Nanobody design against a DNA starvation/stationary phase protection protein

The surface this nanobody covered was mostly helical, with exposed aromatic side chains, neighbouring charged residues and loops at the edge. It belongs to a DNA starvation/stationary phase protection protein from a Planctomycetota bacterium. All structures and effects described here were computed, and none was measured.

Target sequence: MRQQPLDQDLAALLADYQVLYMKLRGYHWTVTGPLFFGLHAKFEELYDEAAEKVDALAERLAARGARPPVTLREQLALARLKEDAGQPSANDMVRNVATDLETLNVSLRALEQAATRAGDAATQNLVQGYADGQEKTIWMLRAFLHG

Starting nanobody: DVQLVESGGGLVQAGGSLRLSCAASGFTFSKYNMYWGRQAPGKGREWVSGIYAKHGKIAYASSVKGRFTISRDNAKNTLYLQMNNLKPEDTALYYCVKVRPGALSRNFSDEAYGYWGQGTQVTVSS

Modelled complex:
Amino acid sequence: MRQQPLDQDLAALLADYQVLYMKLRGYHWTVTGPLFFGLHAKFEELYDEAAEKVDALAERLAARGARPPVTLREQLALARLKEDAGQPSANDMVRNVATDLETLNVSLRALEQAATRAGDAATQNLVQGYADGQEKTIWMLRAFLHG
Amino acid sequence: DVQLVESGGGLVQAGGSLRLSCAASGFTFSKYNMYWGRQAPGKGREWVSGIYAKHGKIAYASSVKGRFTISRDNAKNTLYLQMNNLKPEDTALYYCVKVRPGALSRNFSDEAYGYWGQGTQVTVSS
């Protein structure tokens, strides 16, 4: 079956959330210092959310008749977010996550418009919900950085 | 109704030990992360230690690591803090905290982290 442009965007978005998921898990494992008490649990909450989005996007692709990327190699090749192999400070971890979520929101808004043009209300609703929730999360993370 | 009742505080000489208890009721104790916090006179509230429900991980502030031990007994709905080798700097009102899921703040405050008990006073004389 020929892959549609919307399916390519959904697969890339799935891959981005997989990269974010692993980044958040790494931050959850490695965060230290005086901010640990809040951040350890918060990074876990966020990676659980990312994992749910990966699953939902894979199932949306399948519902559209497309094959989701199922290997890490495929997903890394599709992802636009970058892995973090460094050792960031706790503040830099939060900044990196906020920046990644802002990047994802740009992709989600573009995908929402593409889904609207294609008449795909299910995809439109899904990605709009993600963008709305992430705006709140970004606001909280930015407030954390400035407080 | 959520209730957290701290006990076991008192006056102790430097180098001494105390064991704090926090009796919890009104919620499923085993499902919540629990913290100990403290507030020294004239200072803000400080996180001391936490025990995490999901994985059982324990963490300490650097100022108390090696001297304090947090534990929980889920069957008795009780959180503990064993405090050894106490220093005058440990003098504070000690609070048990039921952690609110999703809490995030740089400031260790009631509104950011959930429900706080009334506290138990620890005074370490030199």

Numbering runs sequentially along each chain, without an antibody scheme. In the starting design, the first lead, binder residues Tyr35, Trp47, Tyr52, Phe108 and Tyr113 surrounded target Phe37. CDR2 reached the target's acidic Glu44 and Asp48, while CDR3 lay against its Phe144.

The first step made L104R, F108Y and Y113I in CDR3, and predicted binding went down sharply. Binder Leu104 had rested on target Lys42 and Phe144, Phe108 on Phe37, and Tyr113 on Phe37 and Gly38. The variant had no reliable placement, so its new contacts were unknown. Arginine beside Lys42 may have been repelled, but the three effects could not be separated.

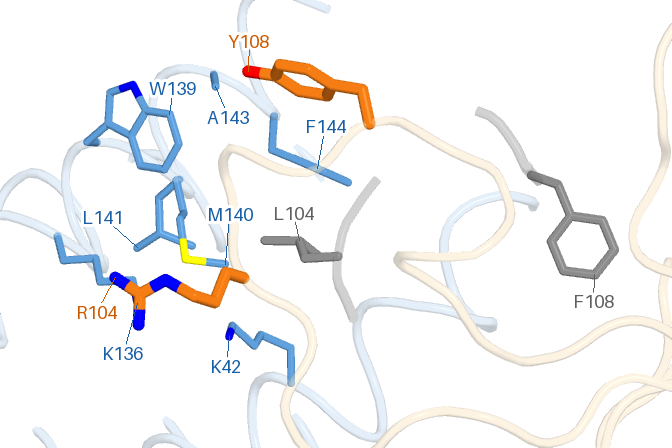
L104R and F108Y near target Lys42, Met140 and Phe144, with old side chains in gray, new ones in orange and target residues in blue. The close-ups each come from a single predicted structure, whose polar contacts are dashed; the text follows the consensus of the predictions, so the two can differ.

In the presence of H55K, G102I and S105Q, modelled binding appeared greatly diminished. Binder His55 had hydrogen-bonded to target Glu44. Gly102 had only grazed target Lys42, Glu45 and Met140, and Ser105 had brushed Phe37 and Phe144. Larger side chains might have crowded these two CDR3 positions, though no trustworthy complex emerged to show it.

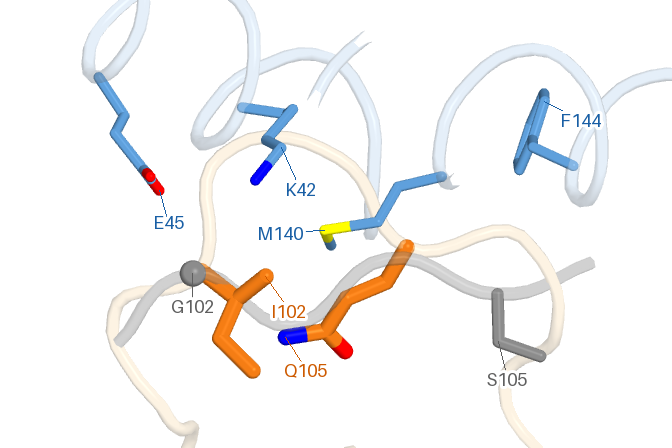
G102I and S105Q with target Lys42, Glu45, Met140 and Phe144.

Where Y52K, L104T and S105Y were made, predicted affinity slipped a long way. Binder Tyr52 had lain against target Phe36 and His40 and hydrogen-bonded to the Phe37 backbone. Lysine lacks that flat ring, and threonine has less reach than Leu104 toward target Phe144, so lost packing was a plausible cause.

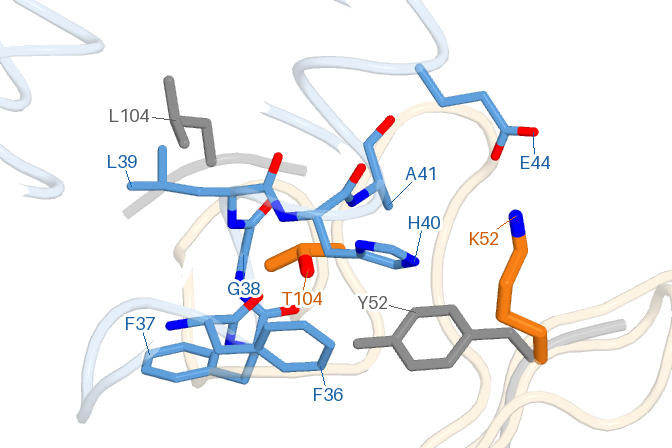
L104T and Y52K with target Phe36, Phe37, His40 and Glu44.

The next step modelled K54E, L104N and S105G, which appeared to impair binding severely. Binder Lys54 had formed salt bridges with target Glu44 and Asp48, and glutamate would bring like charges together. Asparagine also made position 104 polar beside target Phe144. Either could explain why the binder found no settled position.

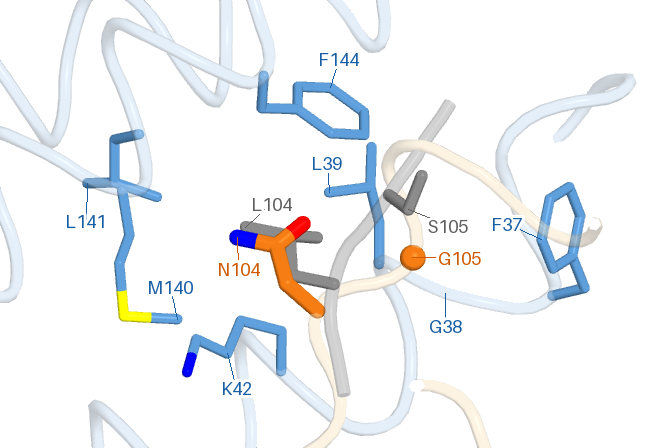
L104N and S105G with target Phe37, Lys42, Met140 and Phe144.

Y52D alone made predicted binding much weaker, and the complex could no longer be modelled with confidence. A short, charged aspartate probably could not cover target Phe36 and His40 as the binder's tyrosine ring had.

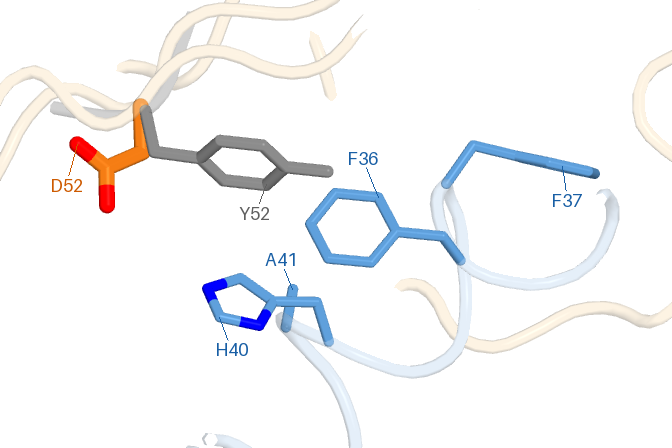
Y52D with target Phe36, Phe37, His40 and Ala41.

With K54Y, G102A and F108W, computed binding fell steeply. Tyrosine removed the binder charge that had paired with target Glu44 and Asp48, alanine added a methyl near Lys42, and tryptophan enlarged a ring that touched Phe37. Which mattered most was unresolved.

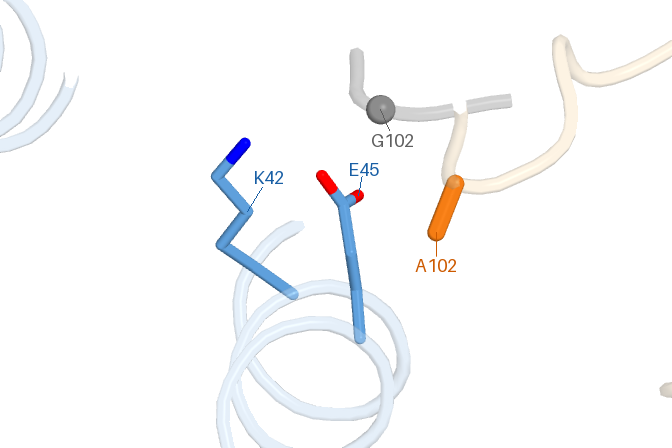
G102A with target Lys42 and Glu45.

In the presence of Y35G, predicted binding appeared much reduced. Binder Tyr35, in CDR1, had hydrogen-bonded to the backbone of target Phe37. Glycine removed the entire side chain, which probably left a gap beside Phe37 and may have loosened the nanobody's own strand.

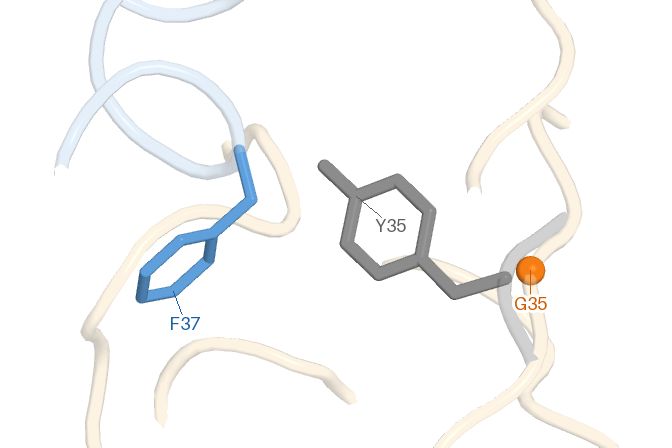
Y35G with target Phe37.

Where Y35W, Y52F and L104D were combined, expected affinity dropped heavily. Both binder tyrosines lost the hydroxyls available to bond with the target's Phe37 backbone, and a carboxylate replaced the leucine against Phe144. With no dependable structure, no single mutation could be blamed.

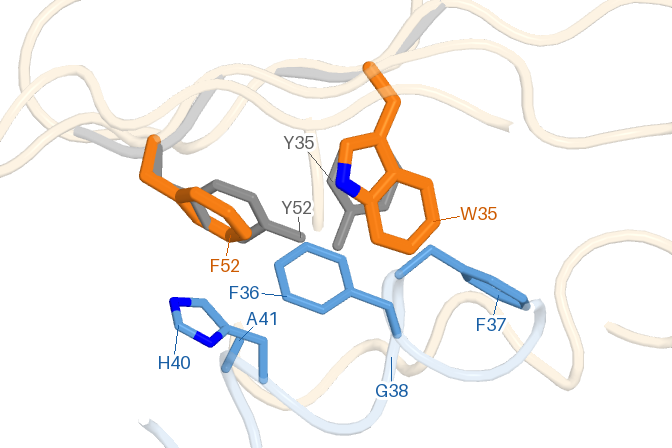
Y52F and Y35W with target Phe36, Phe37, His40 and Ala41.

Y52W, R106H and F108N were modelled next and appeared to impair binding greatly. Binder Arg106 had stretched along target Leu35, Phe144 and Gly147, hydrogen-bonding to Asn91 and the Phe144 backbone. Histidine was probably too short for that role, and the other mutations altered rings around target Phe37.

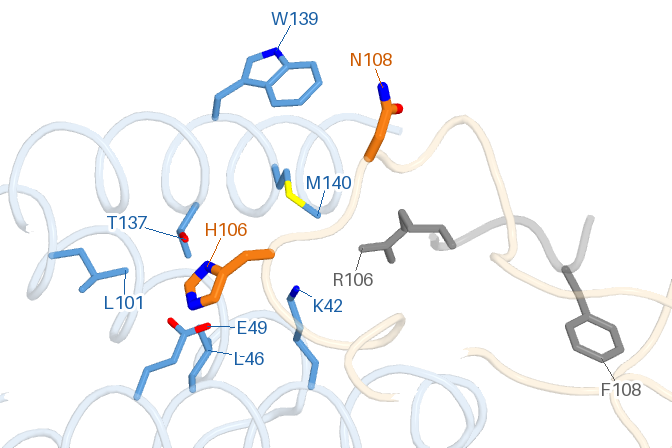
R106H and F108N with target Lys42, Trp139 and Met140.

H55R made predicted binding far weaker, leaving the binder's placement uncertain. Arginine might have been expected to suit target Glu44, the partner of binder His55, and the contacts did not explain the loss. The earlier lysine variant had also fared badly, although it carried other mutations.

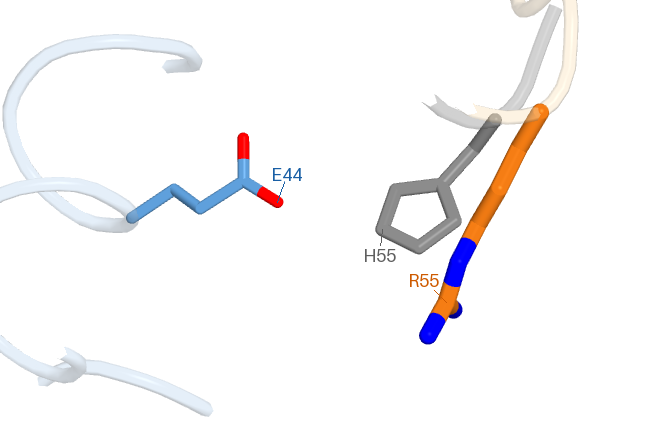
H55R with target Glu44.

With F29I, R106Y and S109D, modelled binding went down markedly. Binder Phe29 and Ser109 had no lasting contact with the target, so suspicion fell on losing the Arg106 bonds to target Asn91 and Phe144. An effect on the binder's loop shapes was also possible.

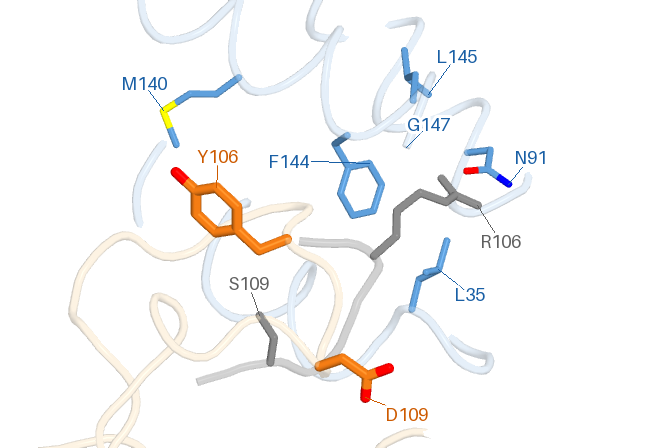
R106Y and S109D with target Leu35, Asn91, Phe144 and Gly147.

In the presence of Y52E, G102T and F108H, computed binding appeared strongly diminished. Two binder rings beside target Phe37 gave way to more polar groups, and a branched side chain arrived near target Lys42. No credible arrangement of the pair was found.

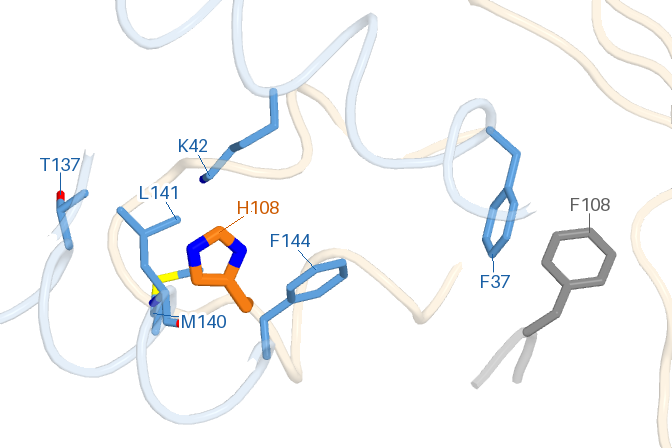
F108H with target Phe37, Lys42, Met140 and Phe144.

Where Y52E was made alone, predicted affinity also fell far, so this mutation was sufficient for a loss like the preceding one. Glutamate's extra length did not rescue what aspartate had lost, suggesting that target Phe36 and His40 needed a ring opposite them.

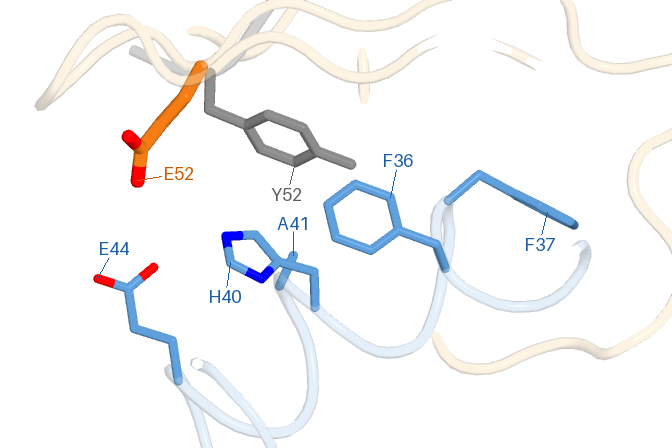
Y52E with target Phe36, Phe37, His40 and Glu44.

The next step modelled Y52F alone, and it appeared to enhance binding. The hydrogen bond to the target's Phe37 backbone disappeared, but binder Phe52 kept its contact with Phe36 and His40 and now also pressed against Phe37 and Ala41. Dropping the hydroxyl apparently let the ring sit more snugly. The earlier loss with Y35W and L104D therefore probably arose from those companions. This variant became the current lead.

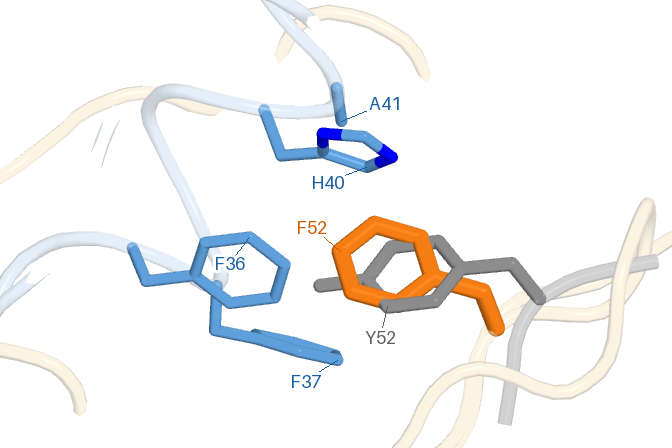
Y52F with target Phe36, Phe37, His40 and Ala41.

Adding N33L, F108Y and A112S made predicted binding much stronger. Binder Asn33 had only skimmed target Phe37 and Ala41, whereas leucine offered a nonpolar surface that settled on Phe37. Tyr108 retained the ring contact with Phe37, extended it to Gly38 and hydrogen-bonded to the backbones of target Leu35 and Gly38. Position 112 stayed clear of the target, while binder Lys57 regained contact with target His40. Leu33 and Tyr108 were both plausible contributors, but neither was isolated, and F108Y had also appeared in the first step's weak variant. All three mutations joined the current lead.

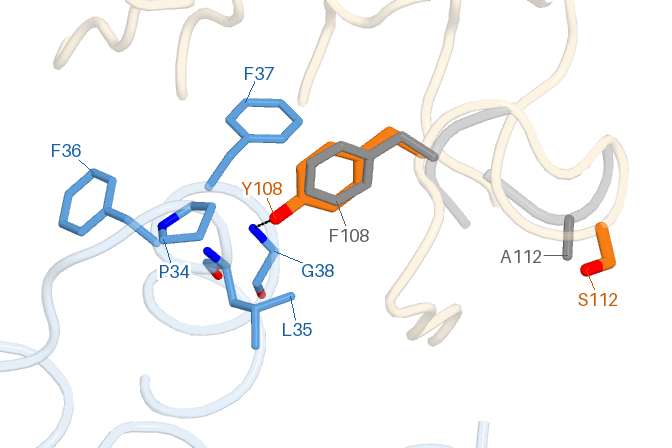
F108Y and A112S with target Leu35, Phe36, Phe37 and Gly38.

With S105R added to the current lead, predicted binding went down drastically. Binder Ser105 had made only glancing contact with target Phe144, and the arginine variant could not be placed reliably. The position may have tolerated few alternatives because it shaped the loop between Leu104 and Arg106, since glutamine, tyrosine and glycine had all appeared in weak variants too.

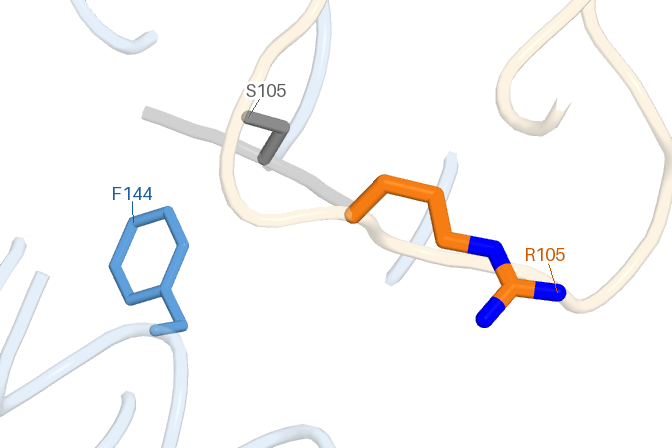
S105R with target Phe144.

In the presence of Y35F, I51V and I58T, modelled binding appeared enhanced. In the current lead, binder Tyr35 had been packing against target Phe37 without its original hydrogen bond, and phenylalanine preserved that packing. Position 51 still just brushed Phe37, and position 58 remained away from the target. Binder Lys57 and Val99 lost their respective contacts with target His40 and Phe37. Shedding an unused hydroxyl may have helped, but the contacts did not clearly explain the gain. All three mutations were carried forward.

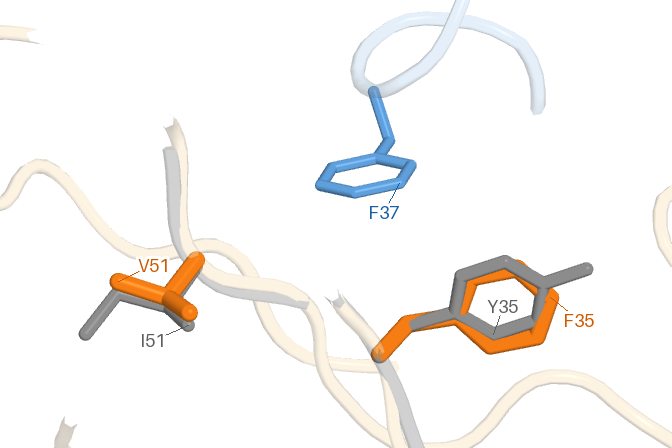
Y35F and I51V with target Phe37.

Where G102D was added, predicted affinity slipped badly. The backbone of binder Gly102 had been hydrogen-bonding to target Lys42. Aspartate might have paired with that lysine, but it would also have approached target Glu45, and no convincing complex formed. Alanine, threonine and isoleucine had all featured in weak combinations, consistent with a loop that needed glycine's small size or flexibility.

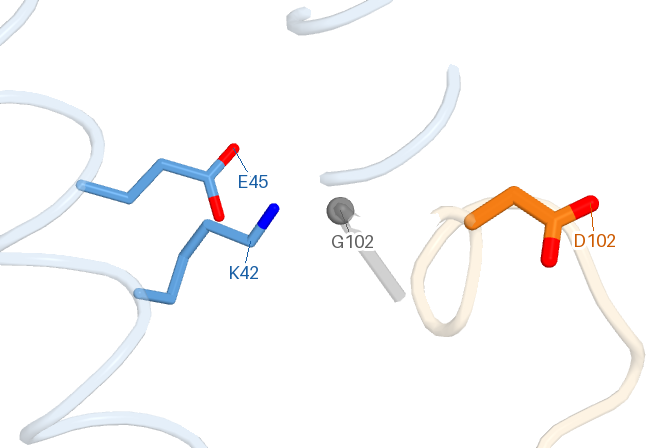
G102D with target Lys42 and Glu45.

The best design carried N33L, Y35F, I51V, Y52F, I58T, F108Y and A112S. It was predicted to bind far better than the start, with a confidently modelled interface.

Final nanobody: DVQLVESGGGLVQAGGSLRLSCAASGFTFSKYLMFWGRQAPGKGREWVSGVFAKHGKTAYASSVKGRFTISRDNAKNTLYLQMNNLKPEDTALYYCVKVRPGALSRNYSDESYGYWGQGTQVTVSS

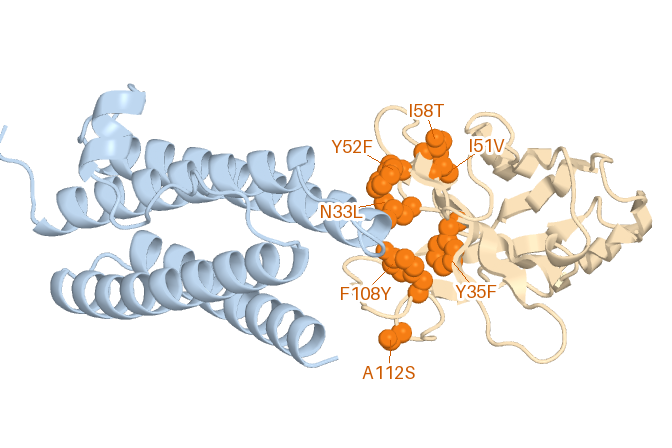
The whole final complex, with the target in pale blue, the binder in pale orange and side chains that differ from the start as orange spheres.

The predictions favored a hydrophobic enclosure around target Phe37, built from binder Leu33, Phe35, Trp47, Phe52 and Tyr108. Phenylalanine at 52, which also covered target Phe36, His40 and Ala41, was the only gain traced to a single mutation. At 108, tyrosine offered both a ring and a hydroxyl within reach of the target backbone. Around this centre, the favored design kept Lys54 against target Glu44 and Asp48, Leu104 against Lys42, Met140 and Phe144, and Arg106 bonded to Asn91 and the Phe144 backbone, although these three binder positions were only varied in combinations. The predictions argued against acidic residues at binder positions 52 and 102, removing the ring at 35, and arginine at 55 or 105. They favored keeping Gly102 and Ser105, however light their contacts looked.